# Nanobody design against a bacteriophage protein

The target was a bacteriophage protein from Enterobacterales.

Target sequence: MEMIVRKKPAFTELYQTGVLTRIVAVKIADRDGWRLFGFWRDKDIGVYVEAARGGVREWSGLDYLANFCGSCGISRWEVHSKVEQKSPK

Starting nanobody, numbered sequentially along the chain: DVQLVESGGGVVQPGGSLRLSCVASGYTSSIYIMGWYRQAPGKEREKVAHIFSDGGTYYADSAKGRFTISRDESKNTVYLQMNSLRPEDTAAYYCRALLLPGIKFYWGQGTLVTVSS

The two are predicted to dock like this:
């Protein structure tokens, strides 16, 4: 799956027009933090929220993420917190 | 290590049916999507169908109406029921899994489907 970034206004428009489905928050493996992305309906593309200065936007807590989602009109989103662990040999 | 193992490929006559299986193992995070891709000789790999962890499905136009994706109750096994097979369905069929939150993709080794009279 190709991953792209969009700043808040463009991300919001993609969501509100129905282009993005299944909005998910993913835990960052090596630190406290979260990223948010949506799946493009008809393409094998994921869209991250882009930070104002560029790069993938991160939130330090889920309450900040919930405020962001509310500001975009996102009423349903998923949280995926269990990071992959190395398999023992 | 995450492993995907496909089975159920073979040789079948036009109009026939096959059921592909893919078993995932070795994961510790969540499997969010499991699905099937295929690659015919000389062509690019293309998506056939996928199923989300909540049961939602997607089908490519070439598969819609003929193929059905499903999963078992454990959600570590996905099936592709292929009916009304045609010569153009001849390909290597690959299982793919998307794991979250890491956004990691894993591929199976593939199973060959040949539709020939």
């Amino acid at each position: 799956m190709e991953m792209i970034v969009r700043k808040k206004p463009a991300f919001t428009e993609l969501y509100q027009t129905g282009v993005l489905t299944r909005i998910v928050a993913v835990k960052i493996a090596d630190r406290d933090g979260w990223r948010l992305f949506g799946f493009w309906r008809d393409k094998d593309i994921g869209v991250y929220v882009e930070a104002a200065r560029g790069g993938v936007r991160e939130w330090s807590g889920l309450d900040y993420l919930a405020n962001f989602c509310g500001s975009c009109g996102i009423s349903r989103w998923e949280v995926h917190s269990k990071v992959e662990q190395k398999s023992p040999k | 290590d995450v492993q995907l193992v496909e089975s159920g490929g073979g040789v079948v006559q036009p109009g026939g049916s096959l059921r592909l299986s893919c078993v995932a193992s070795g994961y510790t995070s969540s499997i969010y999507i499991m699905g099937w891709y295929r690659q015919a000789p000389g062509k690019e790999r293309e998506k056939v169908a996928h199923i989300f962890s909540d049961g939602g499905t997607y089908y490519a136009d070439s598969a819609k109406g003929r193929f059905t994706i499903s999963r078992d109750e454990s959600k570590n096994t996905v099936y592709l029921q292929m009916n009304s097979l045609r010569p153009e369905d001849t390909a290597a069929y690959y299982c793919r899994a998307l794991l979250l939150p890491g956004i990691k993709f894993y591929w199976g080794q593939g199973t060959l489907v040949t539709v020939s009279s």

All structures and outcomes here were computed rather than measured, with each swap judged by how a prediction model rated the interface.

## 1. Gly26Ala

Gly26, in the binder's CDR1, made a backbone hydrogen bond to target Ser87. With alanine there, the candidate was predicted to bind far more tightly and became the incumbent. Ala26 had no steady target contact, and binder Thr28 and Ser29 lost hydrogen bonds to target Lys82 and Glu84, so the contacts did not explain the gain. Alanine may have restrained the loop while adding little bulk.

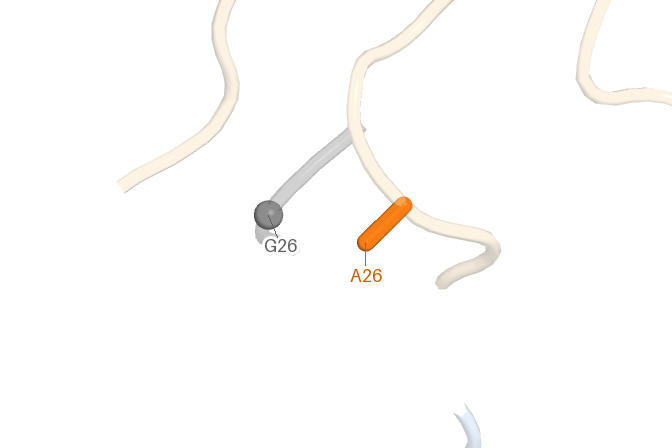
Gly26Ala, with the old binder overlaid on the new pose, old residue gray and new orange; target residues, blue in other close-ups, are too distant to appear. In every panel, a dashed line is a polar contact in that particular model; a bond that most other predictions lack is treated as absent in the text.

## 2. Phe52Trp/Pro101Val

Phe52 in CDR2 rested against target Arg22, and Pro101 in CDR3 against target Val26, His80 and Lys82. Swapping both was expected to hurt badly. No reliable pose emerged, and this candidate alone could not show which swap was responsible.

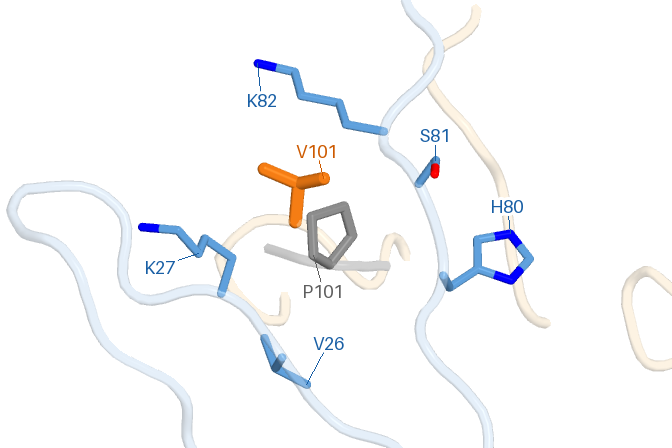
Pro101Val with target Val26, His80 and Lys82.

## 3. Pro101Val

This candidate changed only Pro101, which touched target Val26, His80 and Lys82. It was predicted to bind far more weakly than the incumbent and could not be placed with confidence. The valine was thus damaging by itself, perhaps because proline's ring held CDR3 in a shape that fitted this patch.

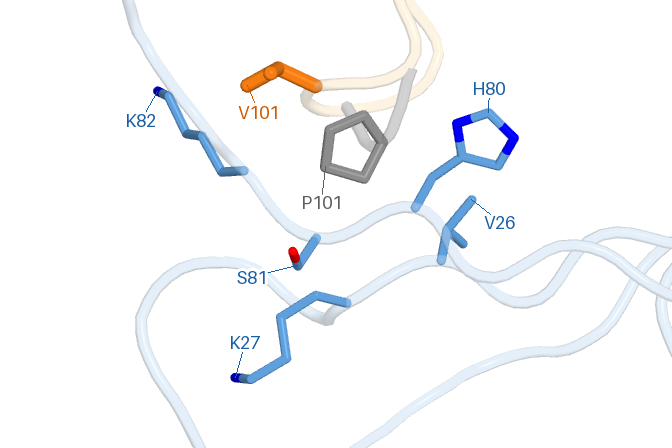
Pro101Val overlaid on the incumbent's pose, with target Val26, His80 and Lys82.

## 4. Tyr58Gln/Leu100Tyr

Tyr58 in CDR2 lay against target Asp42, while Leu100 in CDR3 contacted target Phe37 and His80. The pair was predicted to impair binding severely. The nanobody adopted a different pose, with Tyr100 against target Trp40, Lys43 and Ile45, and Gln58 grazing target Thr17 and Gly18. A larger, more polar tyrosine may not have fitted leucine's site, though neither swap was tested alone.

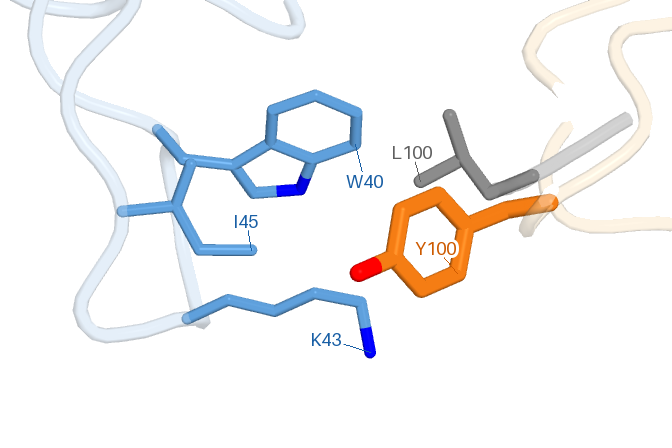
Leu100Tyr with target Trp40, Lys43 and Ile45, the old binder overlaid on the new pose.

## 5. Leu98Met/Pro101Val

Both swaps fell in CDR3, where Leu98 touched target Phe39 and Pro101 touched target Val26, His80 and Lys82. Much weaker binding was predicted. Met98 met target Phe37 instead, Val101 met target Ala29 and Val83, and binder Tyr27 reached target Pro88. Losing the proline could have accounted for the decline, leaving methionine's effect unclear.

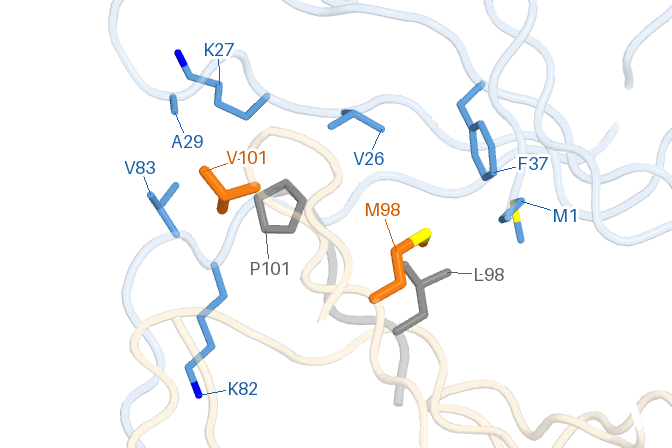
Leu98Met/Pro101Val with target Val26, Ala29, Phe37, Lys82 and Val83.

## 6. Pro101Val/Phe105Ile

Here the swap of Pro101, beside target Val26, His80 and Lys82, came with one at Phe105, a CDR3 residue lying on target Met1. The combination was expected to hurt, and the incumbent stayed. Val101 contacted only target Val83, while Ile105 kept the Met1 contact. Binder Leu98, Leu100 and Ile103 gained contacts with target Met1, Val24 and Met3, respectively. The setback was smaller than with Pro101Val alone, suggesting that isoleucine partly compensated.

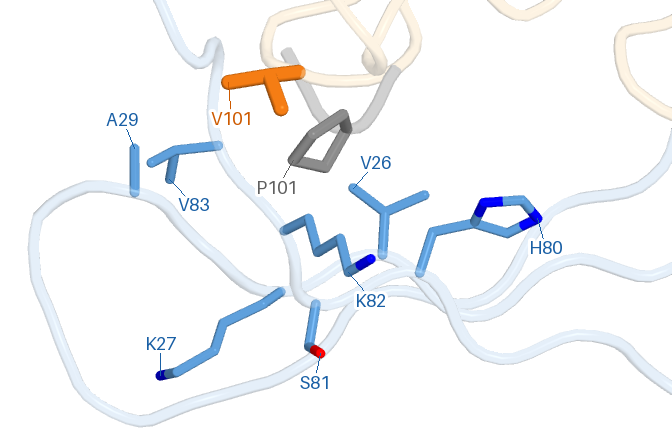
Pro101Val with target Val26, His80, Lys82 and Val83.

## 7. Tyr32Asn/Phe52Gln

Tyr32 in CDR1 sat against target Phe39, Glu78 and His80 and hydrogen-bonded to that glutamate; binder Phe52 touched target Arg22. The candidate was predicted to bind much more weakly, and its pose was uncertain. Two smaller amides probably could not replace the packing surface of two aromatic rings.

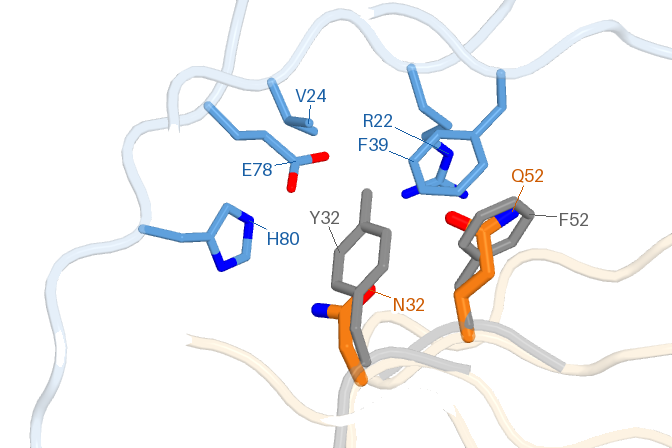
Tyr32Asn/Phe52Gln overlaid on the incumbent's pose, with target Arg22, Phe39, Glu78 and His80.

## 8. Ser29Ile/Phe105Thr

In the incumbent, Ser29 of CDR1 had no stable target contact, and Phe105 lay on target Met1. These swaps were predicted to improve binding, and both were carried forward alongside Gly26Ala.

Ile29 packed against target Val83, whereas Thr105 only brushed target Met1. Binder Leu98 and Ile103 picked up target Met1 and Met3, respectively, while framework Lys47 lost its packing and salt bridge with target Asp44. The new hydrophobic contact at position 29 was a plausible source of the gain, but neither swap was isolated.

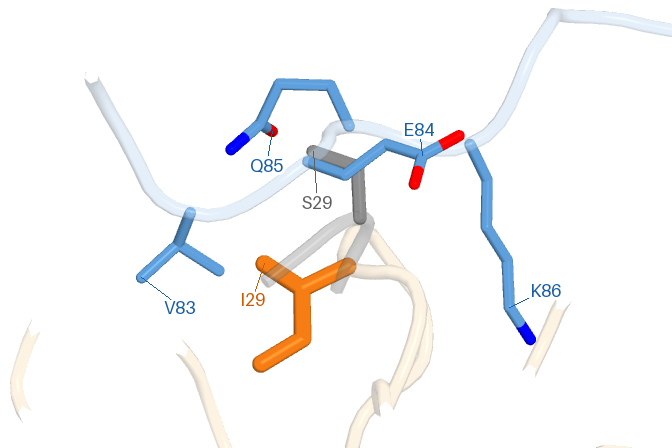
Ser29Ile with target Val83, Glu84, Gln85 and Lys86.

## 9. Ile29Pro/Asp54Leu

Binder Ile29 touched target Val83, and Asp54 in CDR2 formed a salt bridge with target Arg22 while lying near the like-charged target Glu78. Replacing both was expected to hurt greatly. No dependable pose was found. Leucine removed a possible repulsion but could not form the salt bridge, and proline may have distorted CDR1.

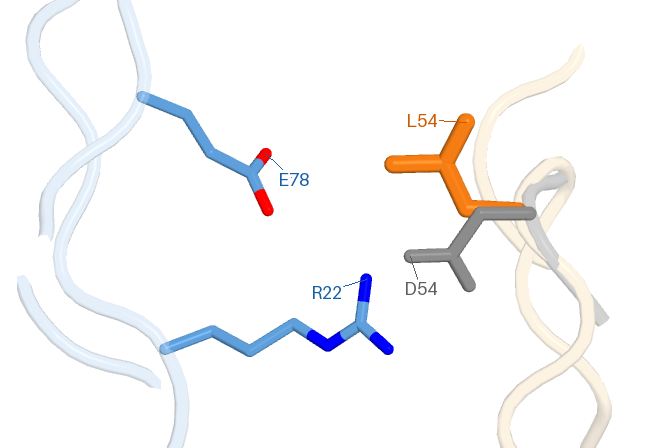
Asp54Leu overlaid on the incumbent's pose, with target Arg22 and Glu78.

## 10. Tyr27Met/Gly56Ser

Tyr27 in CDR1 and Gly56 in CDR2 made only glancing contact with target Lys86 and Arg22, respectively. The swaps were predicted to impair binding sharply, leaving the pose unresolved. Such light contacts did not explain the result; either original residue may have supported the shape of its loop.

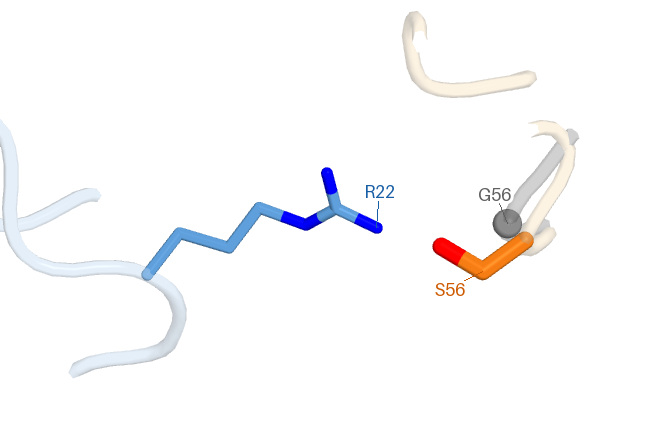
Gly56Ser overlaid on the incumbent's pose, with target Arg22.

## 11. Phe52Gln/Leu100Gln

Glutamine replaced both binder Phe52, beside target Arg22, and binder Leu100, beside target Phe37 and His80. This candidate was predicted to bind far more weakly than the incumbent. It had no convincing placement on the target. Polar amides were probably poor substitutes at these nonpolar contacts, though their separate costs were unknown.

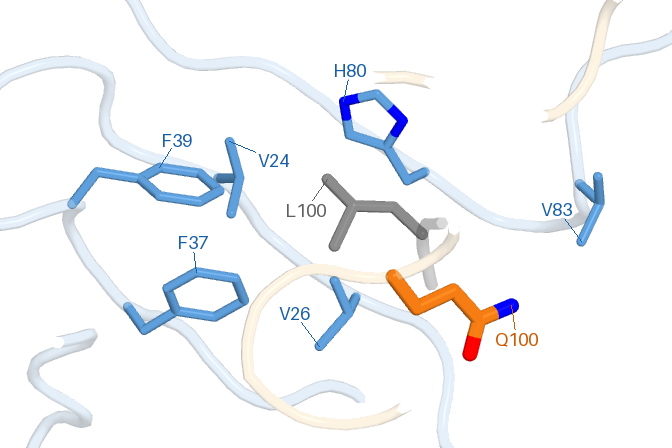
Leu100Gln overlaid on the incumbent's pose, with target Val24, Val26, Phe37 and His80.

## 12. Tyr32Gln

Binder Tyr32, which contacted target Phe39 and His80 and hydrogen-bonded to target Glu78, was swapped alone. A large loss of binding was predicted, with no trustworthy pose. Glutamine can donate hydrogen bonds, but it likely lacked the reach and flat ring that let tyrosine serve all three partners.

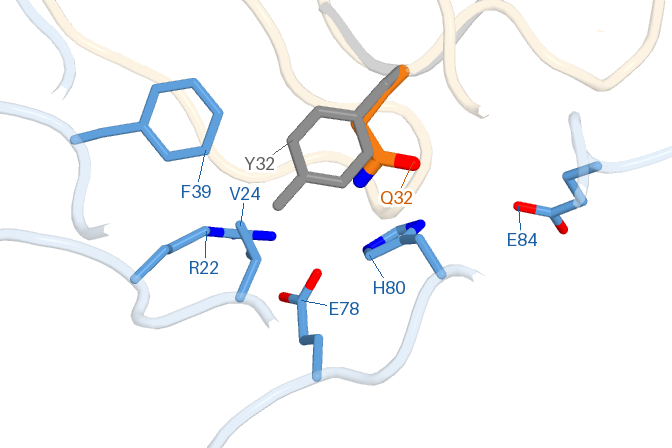
Tyr32Gln overlaid on the incumbent's pose, with target Phe39, Glu78 and His80.

## 13. Ile33Val

Ile33 in CDR1 leaned on target Phe39, and valine shortened it by one carbon. The swap was expected to hurt a great deal. Val33 scarcely reached that ring and the pose shifted, suggesting that isoleucine's extra length helped seat the nanobody.

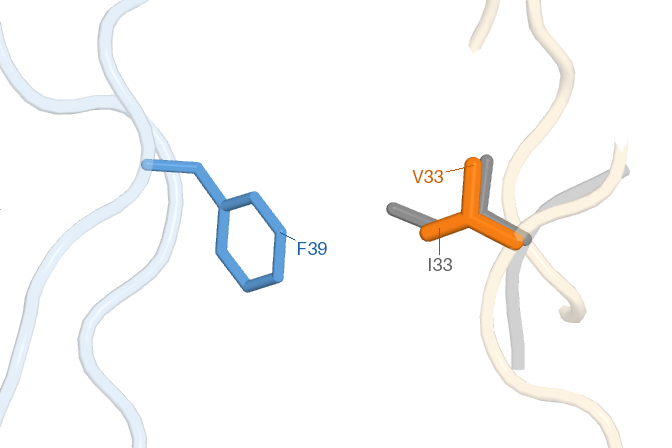
Ile33Val with target Phe39.

## 14. Gly56Asp/Leu98Gly

Binder Gly56 grazed target Arg22, and binder Leu98 packed against target Met1 and Phe39. With both replaced, the nanobody was predicted to bind much more weakly and could not be positioned reliably. Glycine removed a hydrophobic side chain and may have loosened CDR3. Position 56 may also have tolerated side chains poorly, although it was never changed alone.

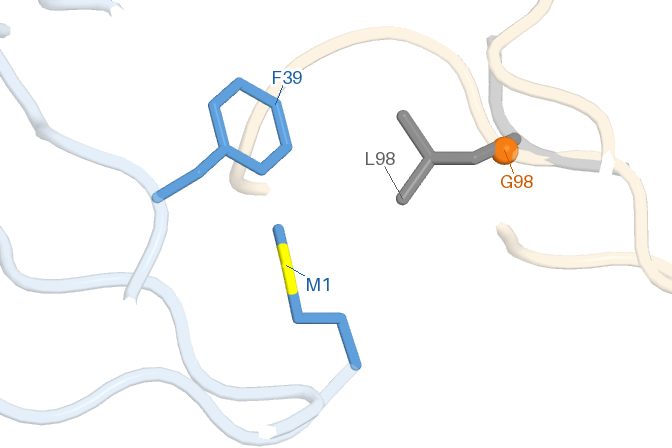
Leu98Gly overlaid on the incumbent's pose, with target Met1 and Phe39.

## 15. Ala26Arg

Binder Ala26 had no persistent contact with the target. Arginine in its place was predicted to impair binding heavily, and no clear pose emerged. Lost contacts at this position offered no explanation. Since alanine outdid both glycine and arginine, the loop may have needed some restraint without a long, charged side chain.

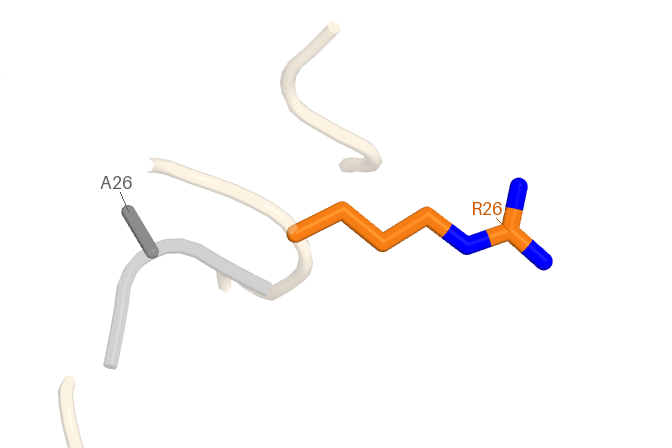
Ala26Arg overlaid on the incumbent's pose, with no target residue near enough to draw.

## 16. Phe52Trp/Thr105Ile

Binder Phe52 rested on target Arg22, while binder Thr105 hardly reached target Met1. The candidate was predicted to bind more tightly and became the incumbent, carrying both swaps forward.

Trp52 spanned target Thr21, Arg22 and Phe39, and Ile105 packed against target Met1. Binder Lys47 regained packing with target Asp44, while binder Leu98 lost target Phe39. The broader ring and the more hydrophobic residue at 105 could each have contributed. Tryptophan's presence here also suggested that Pro101Val had been the main problem in candidate 2.

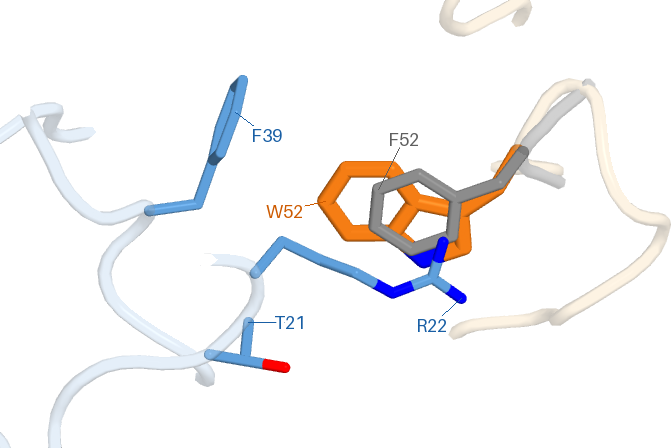
Phe52Trp with target Thr21, Arg22 and Phe39.

## 17. Trp52Gln/Pro101Trp

Binder Trp52 covered target Thr21, Arg22 and Phe39, and binder Pro101 fitted against target Val26 and the stretch from His80 to Val83. Together the swaps were expected to hurt severely. The pose was indeterminate. As in earlier candidates, removing the aromatic ring at 52 or the proline at 101 could have been responsible, and tryptophan may also have crowded the proline's site.

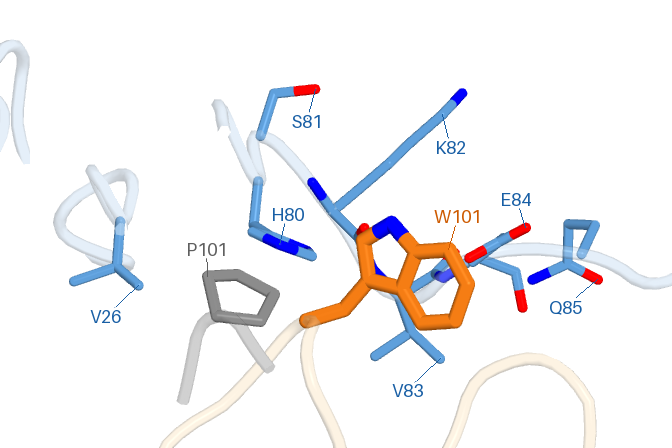
Pro101Trp overlaid on the incumbent's pose, with target Val26, His80, Ser81, Lys82 and Val83.

## 18. Ala26Gly/Met34Thr

In CDR1, Ala26 lightly touched target Lys86, and Met34 had no steady target partner. Far weaker binding was predicted for this pair, so the incumbent stayed. No credible pose was obtained. Restoring glycine may have undone the benefit seen in candidate 1, while threonine may have disturbed a position that usually faces the nanobody's core.

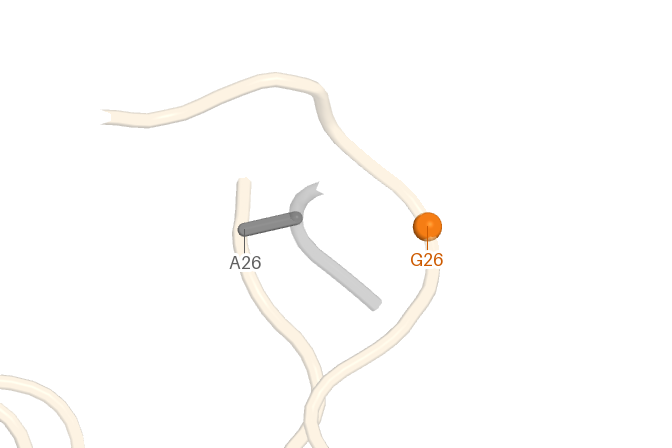
Ala26Gly overlaid on the incumbent's pose, with no target residue near enough to draw.

## Final design and what the predictions favored

Candidate 16 was the best overall. It differed from the start by Gly26Ala/Ser29Ile/Phe52Trp/Phe105Ile and was predicted to bind far more tightly, with a confidently modelled interface.

Final sequence: DVQLVESGGGVVQPGGSLRLSCVASAYTISIYIMGWYRQAPGKEREKVAHIWSDGGTYYADSAKGRFTISRDESKNTVYLQMNSLRPEDTAAYYCRALLLPGIKIYWGQGTLVTVSS

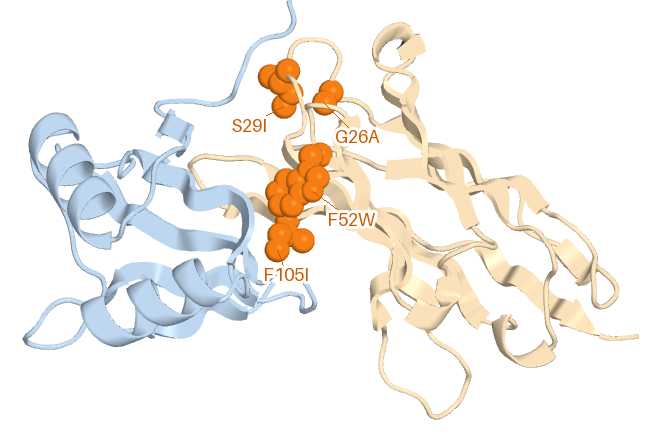
The final complex, with the target pale blue, the binder pale orange and side chains that differ from the start as orange spheres.

The predictions favored aromatic and aliphatic side chains across the target's strands. Binder Tyr32, Ile33 and Trp52 gathered around target Phe39, with the tyrosine also hydrogen-bonding to target Glu78. Binder Leu100 and Pro101 covered the patch around target Val24, Val26, Phe37 and His80. Further hydrophobic contacts joined binder Ile29 and Leu99 to target Val83, binder Leu98 and Ile105 to target Met1, and binder Ile103 to target Met3 and Phe37.

Complementary charges accompanied this packing: binder Asp54, Glu73 and Arg96 formed salt bridges with target Arg22, Lys86 and Asp44, respectively, although none was tested in isolation.

Single swaps gave the firmest guidance for the binder, favoring a small alanine at 26, tyrosine's ring at 32, isoleucine's full length at 33 and a rigid proline at 101. The predictions argued against glycine or arginine at 26, glutamine at 32 and valine at 33 or 101. On the weaker evidence of paired swaps, they also disfavored glutamine at 52, glutamine or tyrosine at 100, and giving up Asp54, Gly56 or Leu98.